Interface edits in a minibinder against an SMI1/KNR4 family protein

The binder covers a largely acidic and aromatic surface of its target, an SMI1/KNR4 family protein from Bacillales. Loops present several carboxylates, a phenylalanine and a tryptophan, while neighbouring strands contribute tyrosines and lysines. Nothing described here is measured; every structure and outcome is a computed prediction.

Target sequence: MIFEKISFYPGKITYEDFDIDINKPLDFEDDGLKEDMFKVQYPDNFILDIGWYSGVNKFNIYIIKDFDWDNPIKKTECDLVDLYSKTETYAVYIRDLLSN

Starting binder, a helical chain of 76 residues: QNNQEAAIAEIQRPENRERYLAAVQRILADAKAGKVQLTPVQIASLKVIDLKLRKGEKLAERHAASLMLIREKVSQ

Folding the sequences together gives this model.
């Protein structure tokens, strides 16, 4: 429940697989660090997607539309220490986008 | 939608690895032969997918989605 205090409304969490201990230093060889770690499905085929990218040893947060990860609406890289705050910022961004 | 989500899930199944590796290699060969038109981003995505499938690595959702979209394009 790493994001339990973040509202993803009006999206629905469709995938959550955070099998890492966030209270310990991050182990880059941890099998829980993978590209498909967290996904929120929004209206109008928007997705907020979070995963670990071992090529750069960073989390990536995507906002995409129509399954087009190759041309994301928004994307950022971050370390674990920034993951919660950046995820919250992205959740606010997509909520505002959908609200006009 | 449901059809696209199902297609992504099919591409991600380990038992389908050889089928989709063959599909990737055929699309890349057709692109080199001028039979299909792919953007540089699409070619780069297929090359990453080819490498991951050859290594037996699980395909992430974003790569399966890219392959799905490319296959839809070349099937038109």
């Amino acid at each position: 429940m790493i994001f339990e205090k973040i509202s993803f409304y009006p999206g629905k969490i469709t995938y959550e697989d955070f099998d890492i201990d966030i209270n310990k230093p991050l182990d880059f060889e941890d099998d829980g660090l993978k590209e498909d770690m967290f996904k929120v499905q929004y209206p109008d085929n928007f997705i907020l997607d979070i995963g670990w990218y071992s090529g750069v040893n960073k989390f990536n947060i995507y906002i995409i539309k129509d399954f087009d990860w190759d041309n994301p609406i928004k994307k950022t890289e971050c370390d674990l220490v920034d993951l919660y705050s950046k995820t919250e910022t992205y959740a606010v961004y997509i909520r505002d986008l959908l609200s006009n | 939608q449901n059809n696209q989500e199902a297609a992504i899930a099919e591409i991600q199944r380990p038992e389908n690895r050889e089928r989709y590796l063959a599909a990737v290699q055929r699309i890349l060969a057709d692109a080199k032969a001028g039979k299909v038109q792919l953007t540089p981003v699409q070619i780069a995505s297929l090359k990453v997918i080819d490498l991951k499938l050859r290594k037996g690595e699980k395909l992430a959702e974003r790569h399966a989605a890219s392959l799905m979209l490319i296959r839809e394009k070349v099937s038109q």

At the start, the binder's first helix lies against target Phe67 and its third meets target Asp70. Its fourth reaches from target Glu35, Asp36 and Lys39 across to Tyr53 and the loop bearing Trp69.

Trial 1. Gln1Arg probably brings a loss in predicted affinity relative to the start. The binder's terminal glutamine grazes target Asn45 and Phe67, whereas arginine finds no lasting partner. Binder Glu61 and Ala65 also lose contact with target Trp69, suggesting a shift in pose. The edit is dropped.

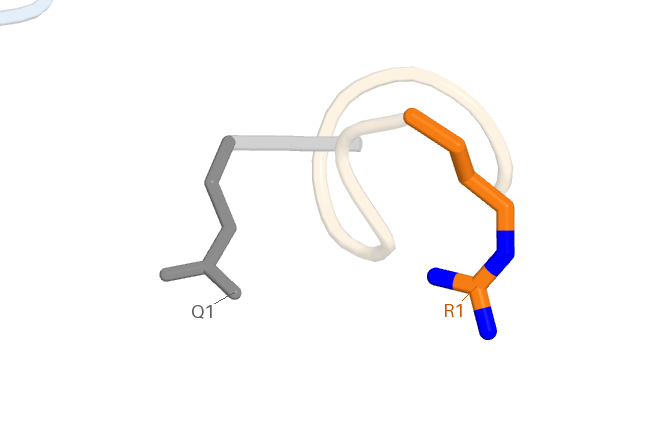
Gln1Arg is shown with the old binder overlaid on the new pose, the old side chain gray and the new orange; target residues, otherwise blue, are too distant to appear. Each close-up shows one of several predicted models, with close polar atoms joined by dashes; the text goes by what most predictions agree on, which may be fewer bonds.

Trial 2. For Arg62Tyr, the prediction is far worse binding. In helix 4, the arginine forms a salt bridge with target Glu35, hydrogen-bonds to Tyr53 and rests against Tyr53 and Trp69. The variant cannot be placed reliably and is rejected. A rigid, neutral ring presumably cannot replace a flexible cation among acids and aromatics.

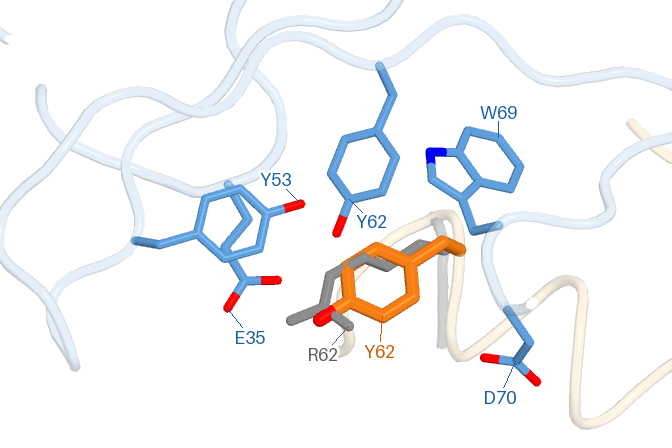
Arg62Tyr is overlaid on the earlier pose, beside target Glu35, Tyr53, Tyr62, Trp69 and Asp70.

Trial 3. Under Gln4Leu, modelled binding to the target is worse. Both side chains lean on target Phe67 from helix 1, so the contacts do not explain the loss. Glutamine stays.

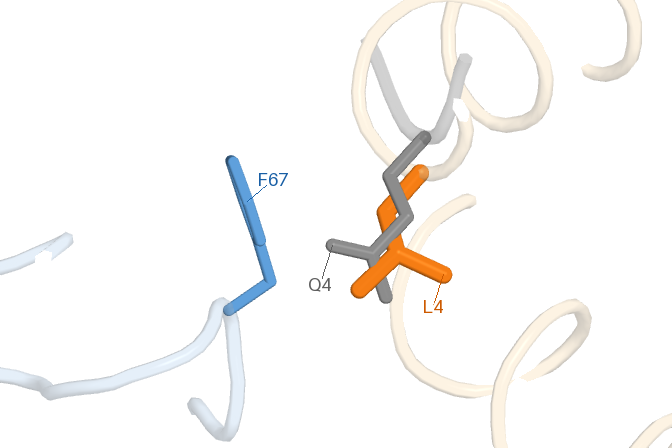
Gln4Leu is shown beside target Phe67.

Trial 4. The expected effect of Ile8Leu is much weaker binding. The isoleucine in helix 1 sits against target Phe67, and with leucine no dependable pose emerges. Since the two are isomers, branching seems to matter beyond hydrophobicity alone. Isoleucine is retained.

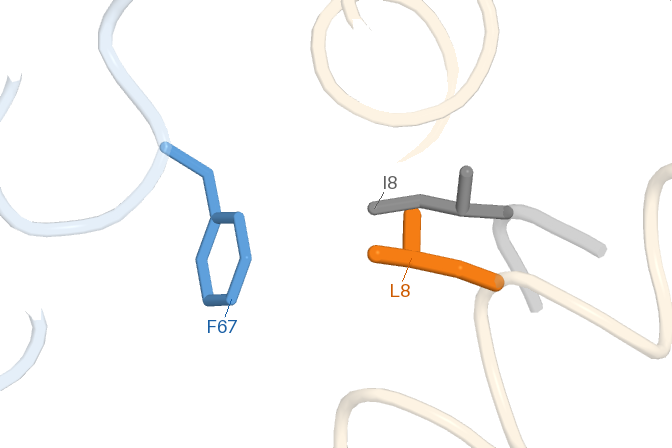
Ile8Leu is shown beside target Phe67.

Trial 5. Asn2Ser reads as a probable gain in predicted affinity. Neither residue holds a contact with the target. Serine may suit the beginning of helix 1, although that is conjecture. The variant becomes the best design so far.

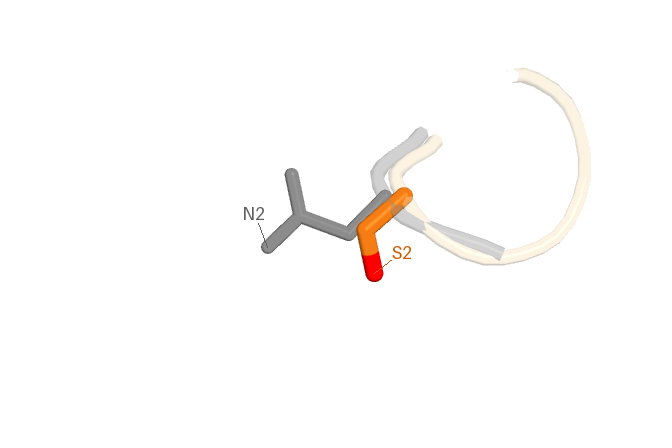
Asn2Ser is shown with no target residue near enough to draw.

Trial 6. For His63Tyr, the computed verdict is worse binding. The histidine in helix 4 only brushes target Glu35, while tyrosine lies against it and forms a hydrogen bond. Binder Arg62 gains a hydrogen bond to target Tyr62, and binder Met68 reaches target Phe67. However, binder Ala60 leaves target Glu35, and binder Glu61 draws away from target Trp69 and the like charge of Asp36. The rearrangement apparently costs more than it returns, and the edit is not kept.

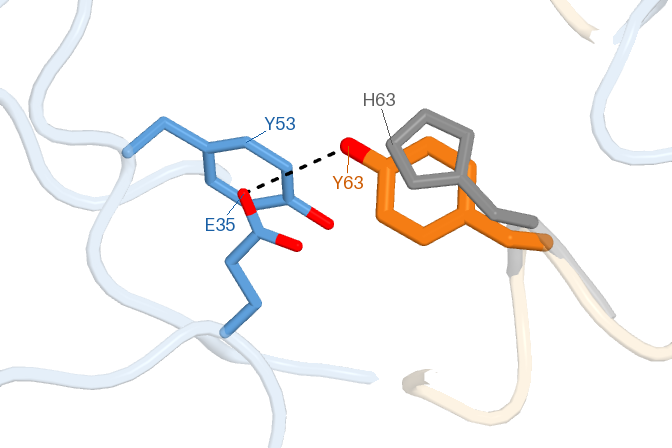
His63Tyr is shown with target Glu35 and Tyr53.

Trial 7. Under Ile8Asn, predicted binding is far worse. Isoleucine's contact with target Phe67 gives way to an uncertain pose, and the edit is discarded. Taken with the leucine result, this suggests a need for both the shape and the nonpolar surface of isoleucine.

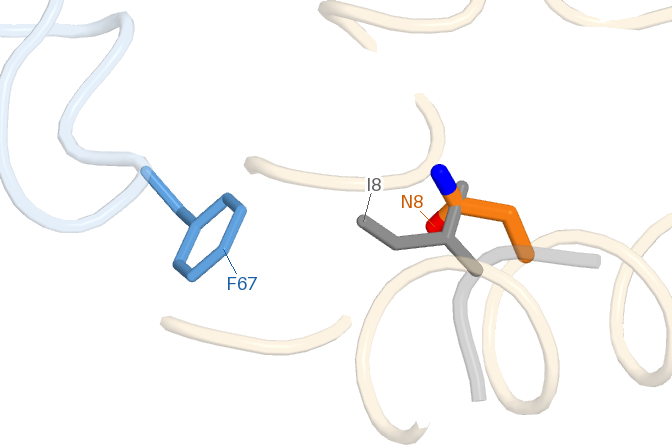
Ile8Asn is shown beside target Phe67.

Trial 8. The likely effect of Val41Ala is that modelled binding becomes much weaker. Both residues touch target Asp70 from helix 3, but binder Glu61 and Ala65 lose target Trp69 as binder Met68 gains target Phe67. The smaller side chain may let the binder tilt. Valine stays.

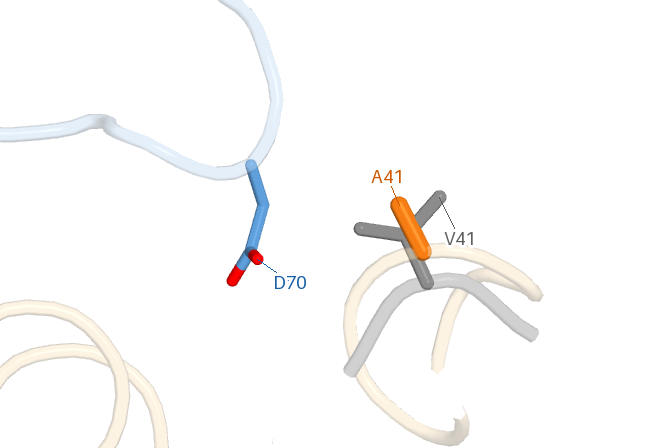
Val41Ala is shown beside target Asp70.

Trial 9. Glu5Ser probably means a loss in computed affinity. The glutamate in helix 1 rests on target Phe67, which serine scarcely reaches. Its methylene groups plausibly help cover the ring, and the edit is dropped.

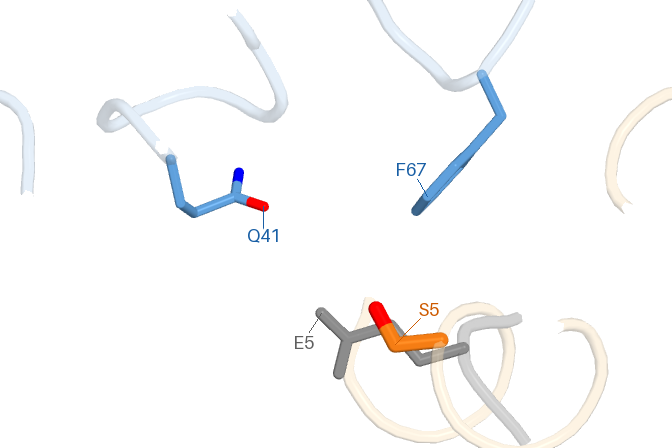
Glu5Ser is shown with target Gln41 and Phe67.

Trial 10. For Glu61Asp, the prediction is better binding. This helix 4 position keeps its salt bridge to target Lys39 and its backbone hydrogen bond to Asp36, whose like charge remains close. Aspartate gives up target Trp69 and nestles against Asp36 and Lys39, so the shorter acid may fit that pair more snugly. The edit joins Asn2Ser in the best design so far.

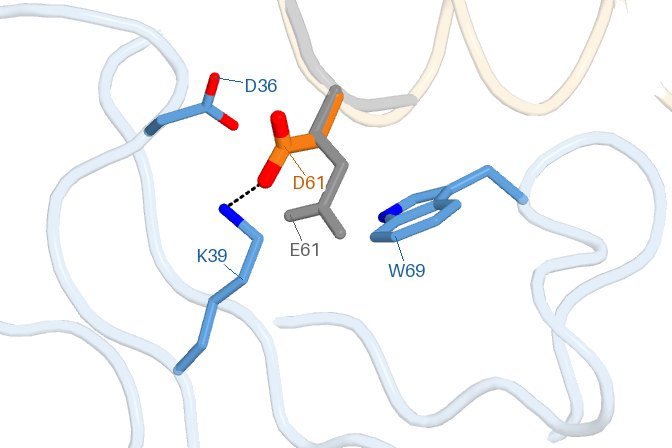
Glu61Asp is shown with target Asp36, Lys39 and Trp69.

Trial 11. Under Val41Pro and Val74Leu together, modelled binding is better. Proline keeps valine's contact with target Asp70, and position 74 in helix 4 has no stable target partner before or after. Binder Gln42 now also meets Asp70, and binder Lys52 forms a salt bridge with target Glu35. Proline may steady the early part of helix 3 while supplying bulk that alanine lacks, but neither edit can be credited separately. Both are carried forward.

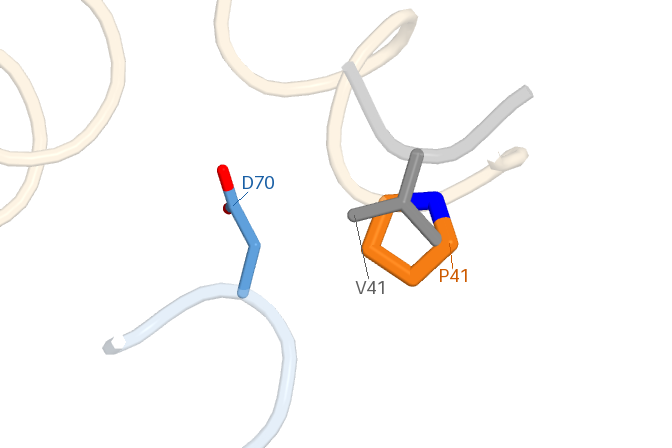
Val41Pro is shown beside target Asp70.

Trial 12. The expected effect of Glu5Tyr with Ser66Ala is weaker binding. Tyrosine keeps the contact with target Phe67 and adds packing and a hydrogen bond with target Gln41. In helix 4, alanine forfeits serine's hydrogen bond to target Asp70, and the contacts just gained by binder Gln42 and Lys52 disappear. The missing hydroxyl is a plausible cause, though the pairing leaves this open. Neither edit is kept.

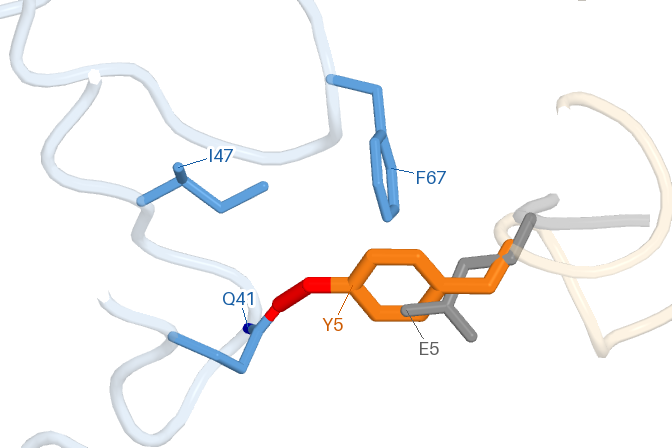
Glu5Tyr is shown with target Gln41, Ile47 and Phe67.

Trial 13. Ala23Asp probably makes no real difference to predicted affinity. Neither side chain at this helix 2 position engages the target, which may explain why the charge is tolerated. The best design so far is unchanged.

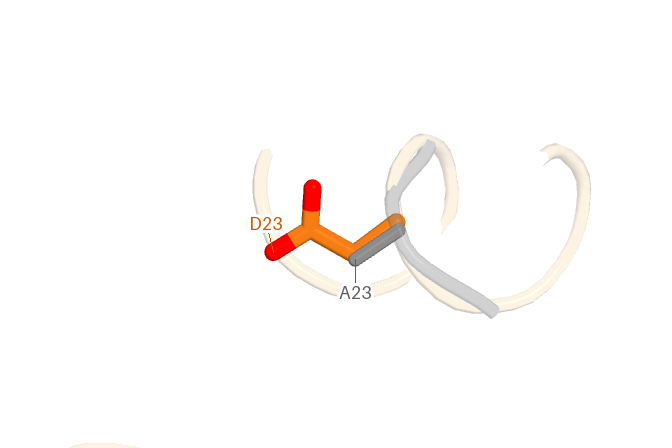
Ala23Asp is shown with no target residue near enough to draw.

Trial 14. For Gln4Leu with Ala65Ile, the computed verdict is far worse binding. Beforehand, binder Gln4 touches target Phe67 and binder Ala65, in helix 4, touches target Trp69; afterwards there is no trustworthy pose. Isoleucine may crowd the tryptophan, but Gln4Leu is already unfavorable alone in trial 3, so the loss cannot be apportioned. Both are discarded.

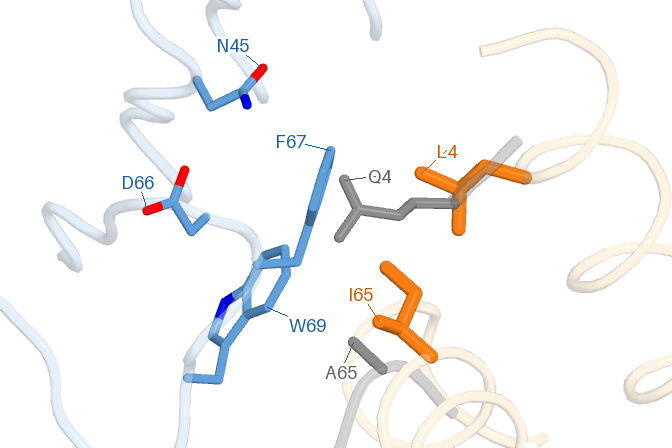
Ala65Ile and Gln4Leu are shown with target Asn45, Asp66, Phe67 and Trp69.

Trial 15. Under Gln4Met, predicted binding is essentially unaffected. Methionine lies against target Phe67 as glutamine does. Given the leucine result, a long, flexible side chain may matter more here than polarity. Glutamine remains.

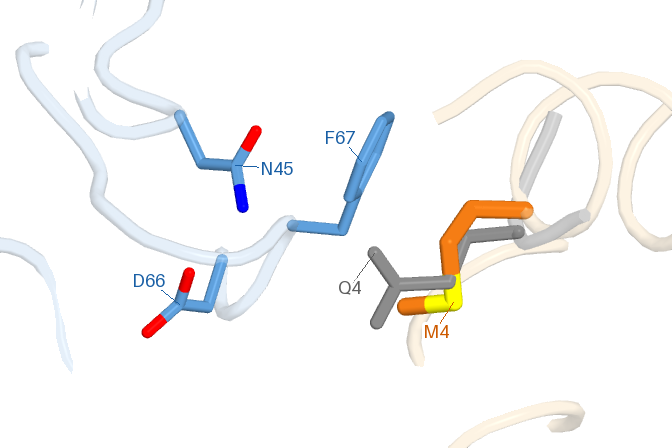
Gln4Met is shown with target Asn45, Asp66 and Phe67.

Trial 16. The expected effect of Arg62Tyr, repeated on the best design so far, is much weaker binding. Arginine's contacts with target Glu35, Tyr53 and Trp69 again give way to an unreliable pose. The intervening edits apparently do not relieve the need for arginine, which stays.

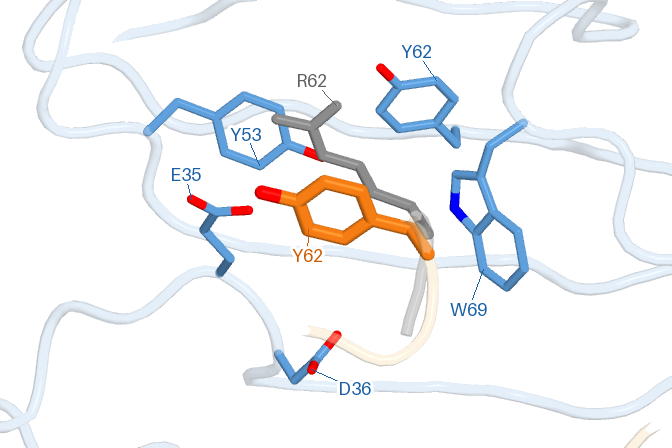
Arg62Tyr is overlaid on the earlier pose, beside target Glu35, Asp36, Tyr53, Tyr62 and Trp69.

Trial 17. His63Tyr, also a repeat, reads as a probable gain in predicted affinity. Where histidine skims target Glu35, tyrosine now settles against target Tyr53. Binder Arg62 exchanges its salt bridge to Glu35 and hydrogen bond to Tyr53 for a hydrogen bond to target Tyr62. The reversal from trial 6 suggests that one or more of the edits adopted since then allow the two aromatic rings to meet. The edit is kept.

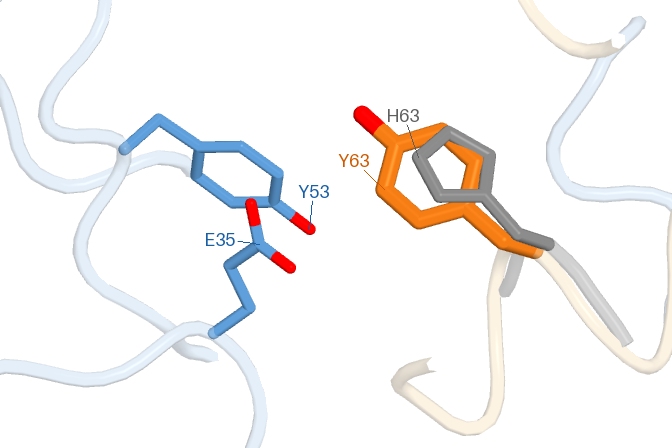
His63Tyr is shown with target Glu35 and Tyr53.

The best design overall carries Asn2Ser, Val41Pro, Glu61Asp, His63Tyr and Val74Leu. Its interface is modelled with confidence, and it is predicted to bind far better than the start.

Final sequence: QSNQEAAIAEIQRPENRERYLAAVQRILADAKAGKVQLTPPQIASLKVIDLKLRKGEKLADRYAASLMLIREKLSQ

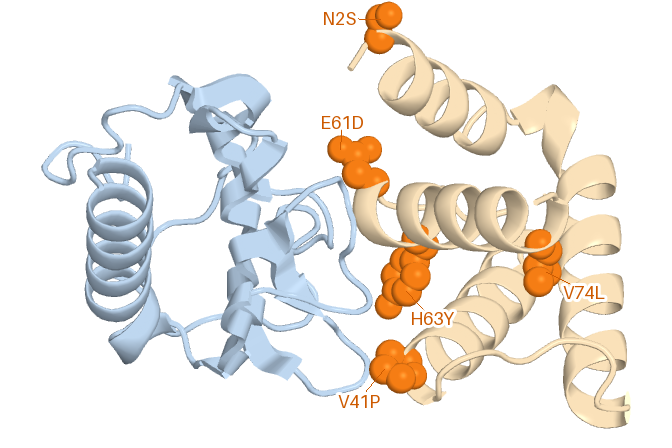
The whole final complex is shown with the target pale blue, the binder pale orange and the side chains that differ from the start as orange spheres.

The predictions favor a binder that covers target Phe67 with isoleucine at position 8, a long, flexible glutamine or methionine at 4, and the reach of glutamate at 5. Around target Asp70, they favor hydrogen bonds from binder Ser45 and Ser66 and packing from Gln42 and Pro41, the proline being tested only alongside Leu74. Serine is preferred at binder position 2, for no reason evident in the contacts.

In helix 4, the preferred pattern is a short acid at 61 facing target Lys39, arginine at 62 among target Tyr53, Tyr62 and Trp69, and probably a small residue at 65. Tyrosine at 63 helps in the setting where it meets target Tyr53 and binder Lys52 pairs with target Glu35. The predictions argue against arginine at binder position 1, leucine at 4, leucine or asparagine at 8, very small side chains at 5 or 41, and tyrosine in place of Arg62.